The target is a deazaflavin-dependent nitroreductase family protein from Actinomycetes.

Target sequence: MRGAVSAFQRWQFRDGRPNRSAKVLSGLLGIAFAAGIGPSQAATIEVRGRKTGRKISFPIVVVDYEGERYLVAMMGDQTNWVRNLRADNHAVLQRGKRENVSVVEDFSSNRAAILRRYLEISAGARPFFPITRRAPLGDFARIVDEYPVFRVAPAL

Starting minibinder: MTKEELQDKILRLAEEAESLFQQIADVFKEHGAPYDLSDKIFFLIQAVSENVDAYYDDPDGSKDFLKSIIKNLKKNVKDLKKLLEEAKAAA

Predicted complex (target, then binder):
Amino acid sequence: MRGAVSAFQRWQFRDGRPNRSAKVLSGLLGIAFAAGIGPSQAATIEVRGRKTGRKISFPIVVVDYEGERYLVAMMGDQTNWVRNLRADNHAVLQRGKRENVSVVEDFSSNRAAILRRYLEISAGARPFFPITRRAPLGDFARIVDEYPVFRVAPAL
Amino acid sequence: MTKEELQDKILRLAEEAESLFQQIADVFKEHGAPYDLSDKIFFLIQAVSENVDAYYDDPDGSKDFLKSIIKNLKKNVKDLKKLLEEAKAAA
Repeated sequence: MRGAVSAFQRWQFRDGRPNRSAKVLSGLLGIAFAAGIGPSQAATIEVRGRKTGRKISFPIVVVDYEGERYLVAMMGDQTNWVRNLRADNHAVLQRGKRENVSVVEDFSSNRAAILRRYLEISAGARPFFPITRRAPLGDFARIVDEYPVFRVAPAL
Repeated sequence: MTKEELQDKILRLAEEAESLFQQIADVFKEHGAPYDLSDKIFFLIQAVSENVDAYYDDPDGSKDFLKSIIKNLKKNVKDLKKLLEEAKAAA
């Protein structure tokens, strides 16, 4: 039964269309988030796929730092949502209420402090980084280009 | 491996990750979710979602791209298996 269903699912999605398993995984993540699984700063973000034009939704942590909101690419510069936001910086952020946002890559000197803050609030993200949250700020400054930071602002 | 074989492996790894996530979620639903394990699963699911989304945004990418997705998903599955064992032990 499982093997036959898996083969059918693989055949069904050979054309590069979103598959049922990817949709279910996104849905399960959303249910887990609603059930209190994940950090308190978690939100859902919706971005446009740069190649497909399709809307892609996934949970992400929002870092509050000095009155501004930021996103951090824990999987690095080659992360798909990073590339999508570089192509089109419009998104929808949801923390209960949906908000149209502009999400623009931050190149300021604050990036090191924002990365450290991200690790302070995101225990489960720590294994994705080569340094601990207790490292001096200078160590974070050395990795800022590997872990892009984006500033979140209300859309105009 | 052919490109089709790489694509097929990505889909199988994604399906395995989904199954592991469902099993972990079932353990948490029945016994509660300790905070540290709840936090770990959130970021692992985010990592899997990022890899799967990257695949579906470019499923006909180069073999090197597809192999990188496979490498990442294999690590994610390994970490999910470990987390499932931790979740069962904590229950």

All structures and outcomes here are computed predictions, not measurements.

Round 1. True or false: R12E would boost the binder's affinity for the target?

Prediction: False; modelled affinity stays about level. Neither Arg12 nor its replacement, in the binder's first helix, keeps steady contact with the target, which may explain why reversing the charge matters so little. The starting design remains the current lead.

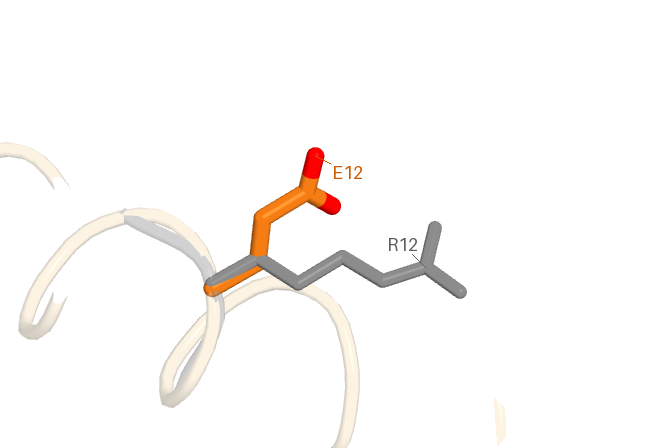
R12E, with the old side chain gray and the new one orange; target residues, otherwise blue, are too distant to be drawn. Each close-up shows one of several predicted models, with close polar atoms joined by dashes; some don't hold up in repeat predictions, and the text doesn't count them.

Round 2. Would F42Q strengthen how the binder grips the target?

Prediction: No, the expected grip weakens. Phe42, in the binder's second helix, rests against target Pro39, Ala42, Pro59, Ile60 and Val61. With glutamine there, the binder cannot be placed reliably. A polar amide probably suits this nonpolar patch poorly, and Phe42 stays.

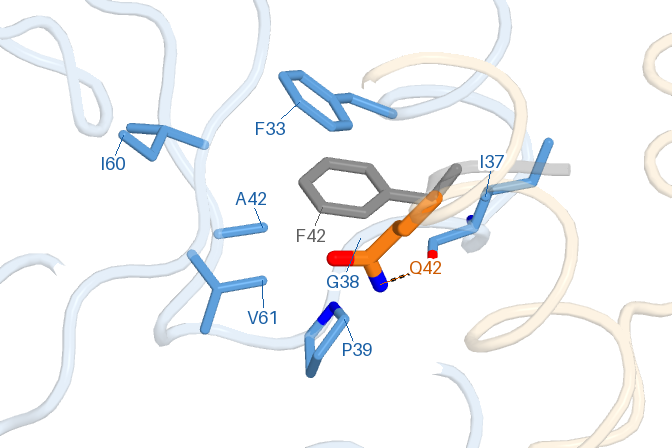
F42Q among target residues including Pro39, Ala42, Ile60 and Val61.

Round 3. Is Y35K a neutral change as far as binding goes?

Prediction: No, it is highly beneficial to modelled binding. Tyr35, in the binder's second helix, has no lasting target contact, and lysine only grazes target Gly38 and Pro39. Elsewhere, binder Gln7 gains a hydrogen bond and Asp8 a salt bridge to target Arg17, while binder Ser38 and Asp39 lose contacts. The lysine's own contacts do not explain so large a gain. This variant becomes the current lead.

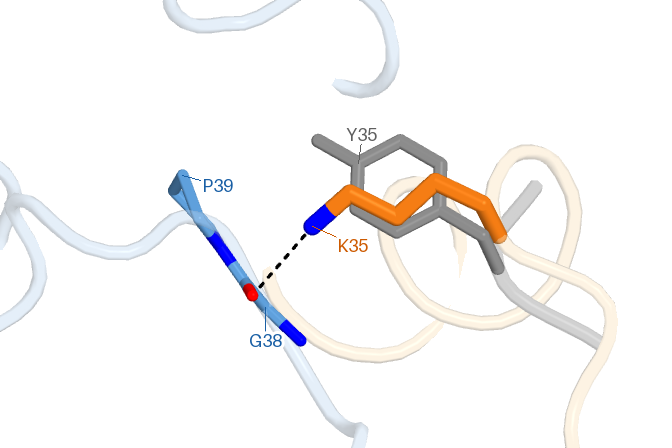
Y35K beside target Gly38 and Pro39.

Round 4. True or false: L11M/S49G would raise affinity?

Prediction: False; computed affinity falls sharply. Binder Leu11, in the first helix, lies against target Arg17, Arg20 and Ser21, while binder Ser49, in the second, only brushes the target. The variant has no dependable pose. Methionine may fit less well, or glycine may loosen the helix. Neither is kept.

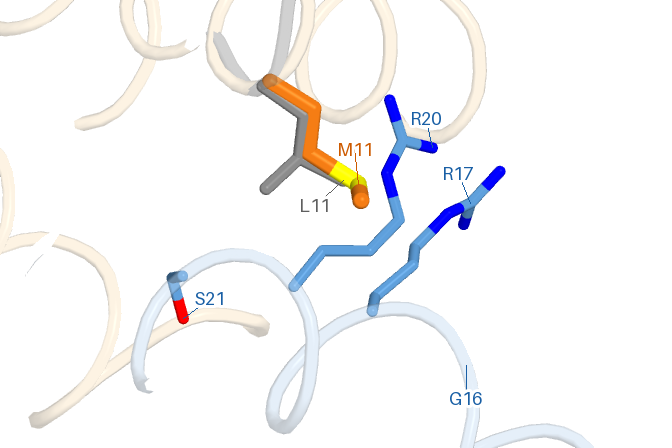
L11M, overlaid on the earlier pose, with target Gly16, Arg17, Arg20 and Ser21.

Round 5. Would F21W/Q46V tighten the binder's hold?

Prediction: No, the modelled hold is much weaker. At binder position 21, in the first helix, tryptophan keeps target Leu28 but trades Ile31 for Ala32. At position 46, in the second, valine keeps target Pro59 and Met74 but loses Ile60. The binder shifts, and its Gln7 and Asp8 release target Arg17. Either the bulkier ring or the shorter, branched valine could be responsible. The current lead stands.

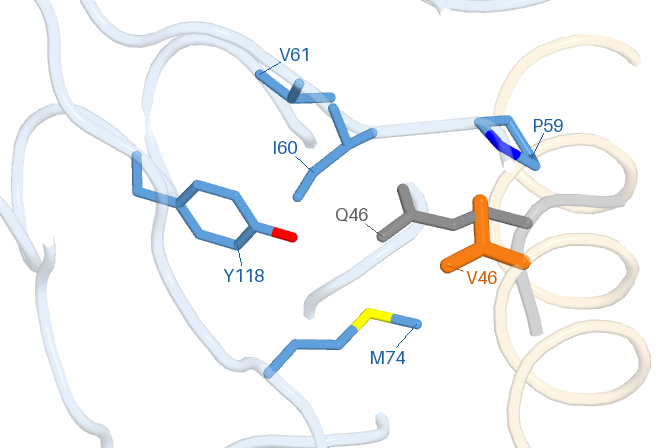
Q46V with target Pro59, Ile60, Val61, Met74 and Tyr118.

Round 6. Is E18D/D53G neutral for binding?

Prediction: No, it is very detrimental to predicted binding. Glu18, in the binder's first helix, meets target Val24 and Leu28, and Asp53, in its second, meets target Leu25 and Ile56. Both shorter replacements only skim the surface. Even charged side chains can supply packing, so lost reach is a plausible cause, though the two effects cannot be separated. Both changes are dropped.

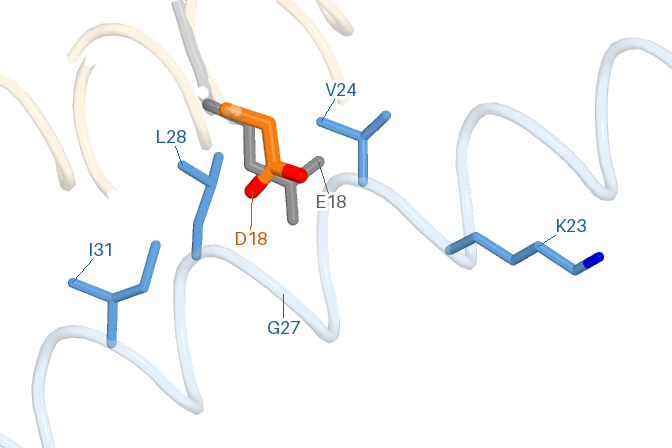
E18D near target Val24, Gly27, Leu28 and Ile31.

Round 7. True or false: F43S/Q46M would increase affinity?

Prediction: False; expected affinity drops steeply. Phe43, in the binder's second helix, nestles among target Pro39, Val61, Met74, Ser122, Gly124 and Ala125, and binder Gln46 lies against target Pro59, Ile60 and Met74. The variant finds no convincing placement. Serine probably leaves the ring's space unfilled, although methionine may also contribute. Neither carries forward.

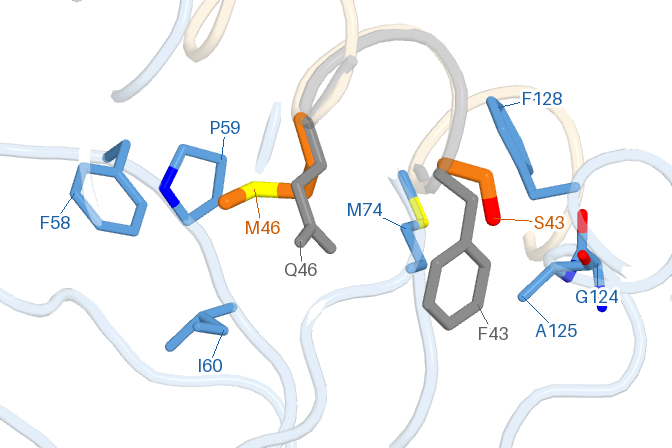
F43S/Q46M, overlaid on the earlier pose, with target residues including Pro59, Ile60, Met74 and Ala125.

Round 8. Would I41L strengthen binding?

Prediction: No, computed binding weakens greatly. Ile41, in the binder's second helix, has no stable target contact here. Leucine reaches target Ile37, but binder Phe28 loses that same residue and binder Tyr56 loses target Ile56. These modest differences do not readily explain the size of the loss. The current lead is unchanged.

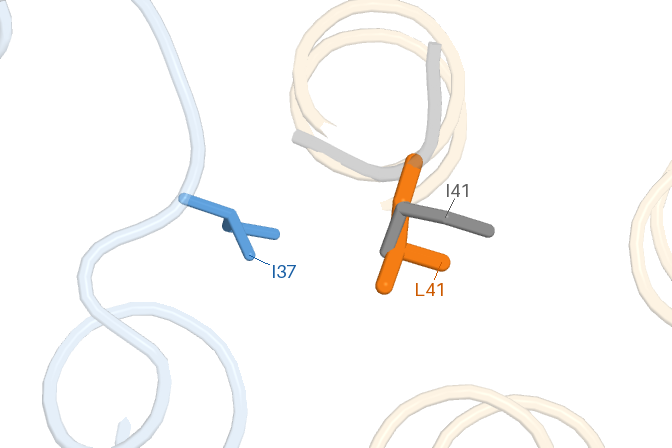
I41L beside target Ile37.

Round 9. Is Q7I/E18Y neutral as far as binding goes?

Prediction: No, it is strongly detrimental to modelled binding. Both positions lie in the binder's first helix. Isoleucine cannot make the hydrogen bond from Gln7 to target Arg17, and binder Asp8 and Leu11 also lose that arginine. Binder Tyr18 keeps target Leu28 but exchanges Val24 for Gln9. Disruption around target Arg17 may be the cause, but neither change is tested alone. Both are set aside.

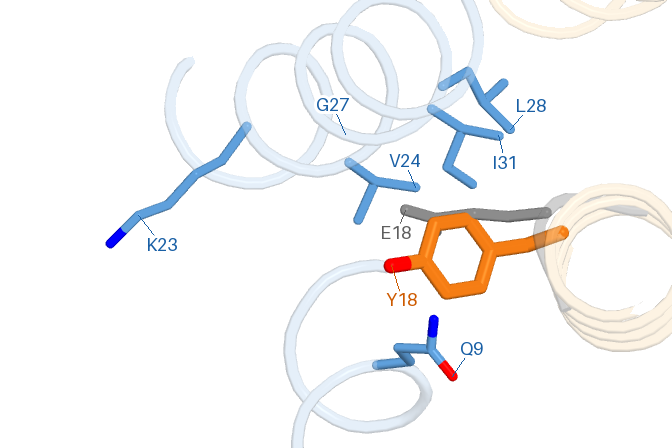
E18Y with target residues including Gln9, Val24 and Leu28.

Round 10. True or false: R12E/F21R would boost affinity?

Prediction: True, predicted affinity goes up. In the binder's first helix, position 12 just grazes target Arg20 with either residue. Binder Arg21 meets target Leu28 and Ile31 as phenylalanine does, presumably through its hydrocarbon stem, and binder Glu18 moves from target Leu28 to Gly27. Since R12E alone is neutral in the starting design, F21R is the likelier contributor, though the contacts do not show why. Both changes enter the current lead.

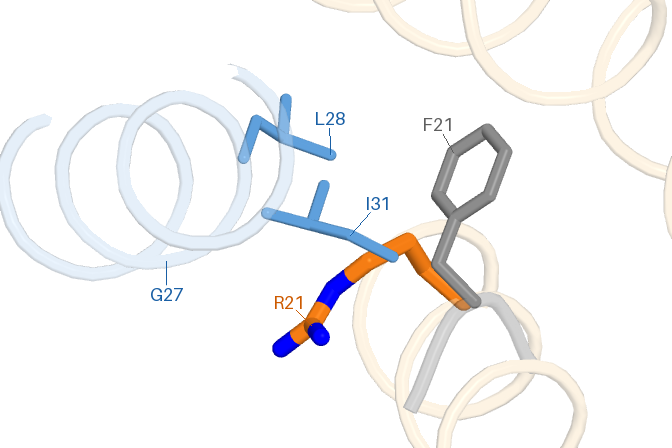
F21R facing target Gly27, Leu28 and Ile31.

Round 11. Would I41L strengthen the grip of this current lead?

Prediction: No, modelled binding stays roughly where it is. Binder Ile41 now touches target Ile37, and leucine does likewise. Binder Phe42 gains that contact as Phe28 loses it, and binder Glu4 loses a salt bridge to target Arg17. The contrast with round 8 suggests that a change's cost depends on the surrounding sequence. The current lead holds.

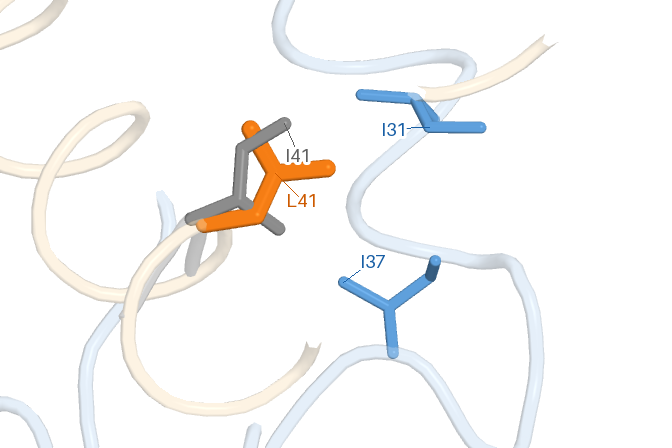
I41L with target Ile31 and Ile37.

Round 12. Is E18F/F43E a neutral pair of changes?

Prediction: No, it is severely detrimental to expected binding. In the current lead, binder Glu18 lies against target Gly27, and binder Phe43 fills the site around target Val61, Met74 and Ala125. The variant cannot be positioned with confidence. Burying a charge in that largely nonpolar site is a likely penalty, though the new ring at position 18 may also interfere. Neither is retained.

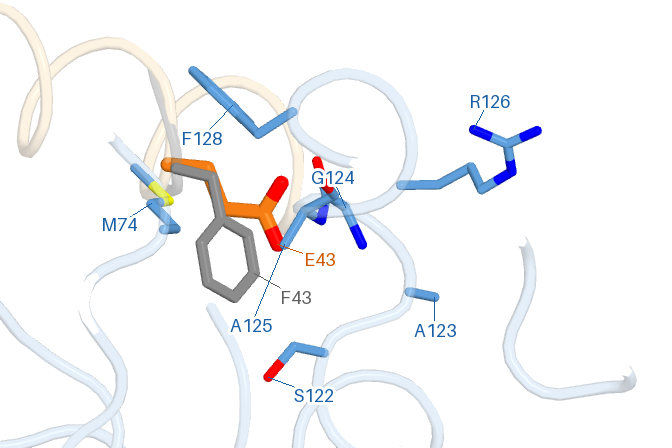
F43E, overlaid on the earlier pose, with target residues including Met74, Ser122, Gly124 and Ala125.

Round 13. True or false: R21A/I41L would improve affinity?

Prediction: True, computed affinity rises. Binder Ala21 keeps target Ile31 and gives up Leu28, which binder Glu18 regains. Binder Gln22 picks up target Ile31, and binder Phe42 gains target Ala32 while losing Val61. Position 41 still meets target Ile37. I41L alone is neutral on this background, so the gain probably comes from R21A or the pairing; alanine may let its neighbours settle closer. This variant becomes the current lead.

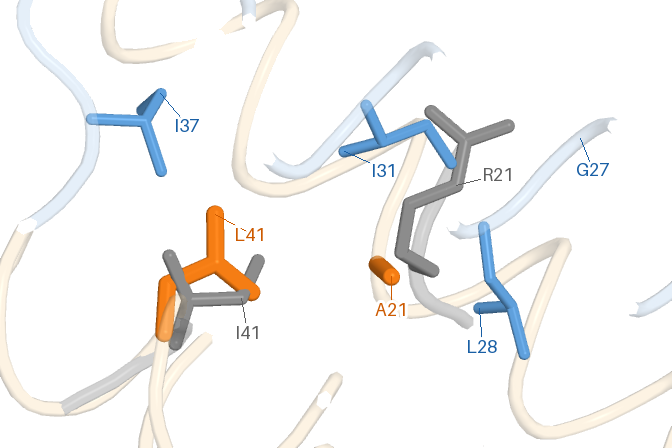
R21A/I41L with target Gly27, Leu28, Ile31 and Ile37.

Round 14. Would F42D/Y56E give the binder a firmer grip?

Prediction: No, the predicted grip is far weaker. In the binder's second helix, Asp42 abandons the phenylalanine's nonpolar patch and touches only target Ile37. Binder Glu56 loses the tyrosine's packing against target Pro18, Ala22 and Leu25, but adds hydrogen bonds and a salt bridge to target Arg54. The new polar contacts apparently cannot make up for the lost aromatic packing. Both changes are discarded.

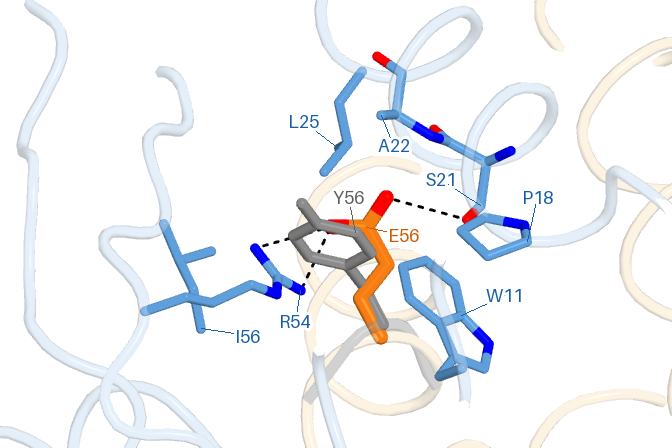
Y56E among target residues including Pro18, Ser21, Ala22, Leu25 and Arg54.

Round 15. Is E18Q/F43V neutral for binding?

Prediction: No, it is detrimental to computed binding. Binder Gln18 preserves the glutamate's contacts with target Val24 and Leu28. Binder Val43 keeps target Met74, Gly124 and Ala125 and adds Phe128, but no longer reaches Pro39, Val61 or Ser122. Valine seems too small for the site, although its effect is not isolated. The current lead stays.

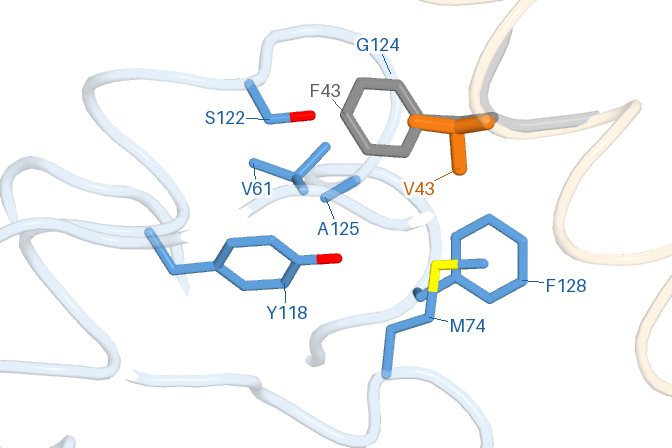
F43V with target residues including Val61, Met74, Ala125 and Phe128.

The best design overall comes from round 13. It carries R12E/F21A/Y35K/I41L and is predicted to bind far better than the start, with a confidently modelled interface.

Final sequence: MTKEELQDKILELAEEAESLAQQIADVFKEHGAPKDLSDKLFFLIQAVSENVDAYYDDPDGSKDFLKSIIKNLKKNVKDLKKLLEEAKAAA

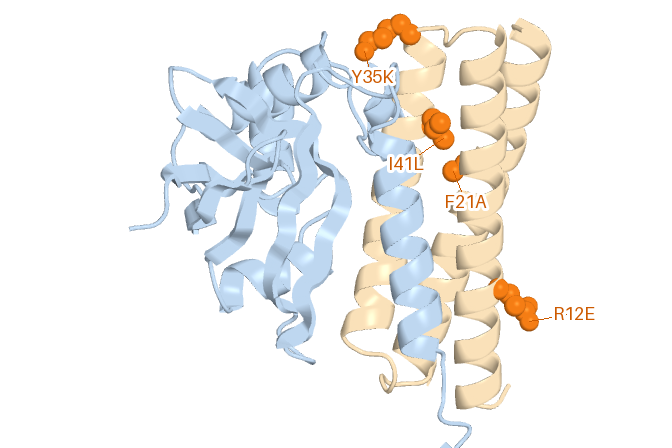
The whole final complex, with the target pale blue, the binder pale orange and side chains that differ from the start as orange spheres.

The predictions favor a binder whose second helix sets large nonpolar side chains into the target: Phe42 against target Pro39, Pro59 and Ile60, and Phe43 against target Val61, Met74 and Ala125. Along that helix, they favor keeping Gln46 and Asp53 for their reach and Tyr56 for its aromatic packing, though the evidence for these and Phe43 comes from paired changes. Binder Glu50 and Asp57, never varied, add hydrogen bonds to target Trp81 and Thr52, respectively.

On the first helix, the favored design surrounds target Arg17 with acidic Glu4 and Asp8, polar Gln7 and nonpolar Leu11, while binder Glu18 reaches target Val24 and Leu28. Small alanine is favored at binder position 21, and lysine over tyrosine at 35. Charge at position 12 seems to matter little, and leucine at 41 is tolerated only in some backgrounds.

The predictions disfavor variants with small, polar or charged replacements at binder positions 42 and 43, glycine in the second helix, or polar contacts gained at the expense of aromatic packing.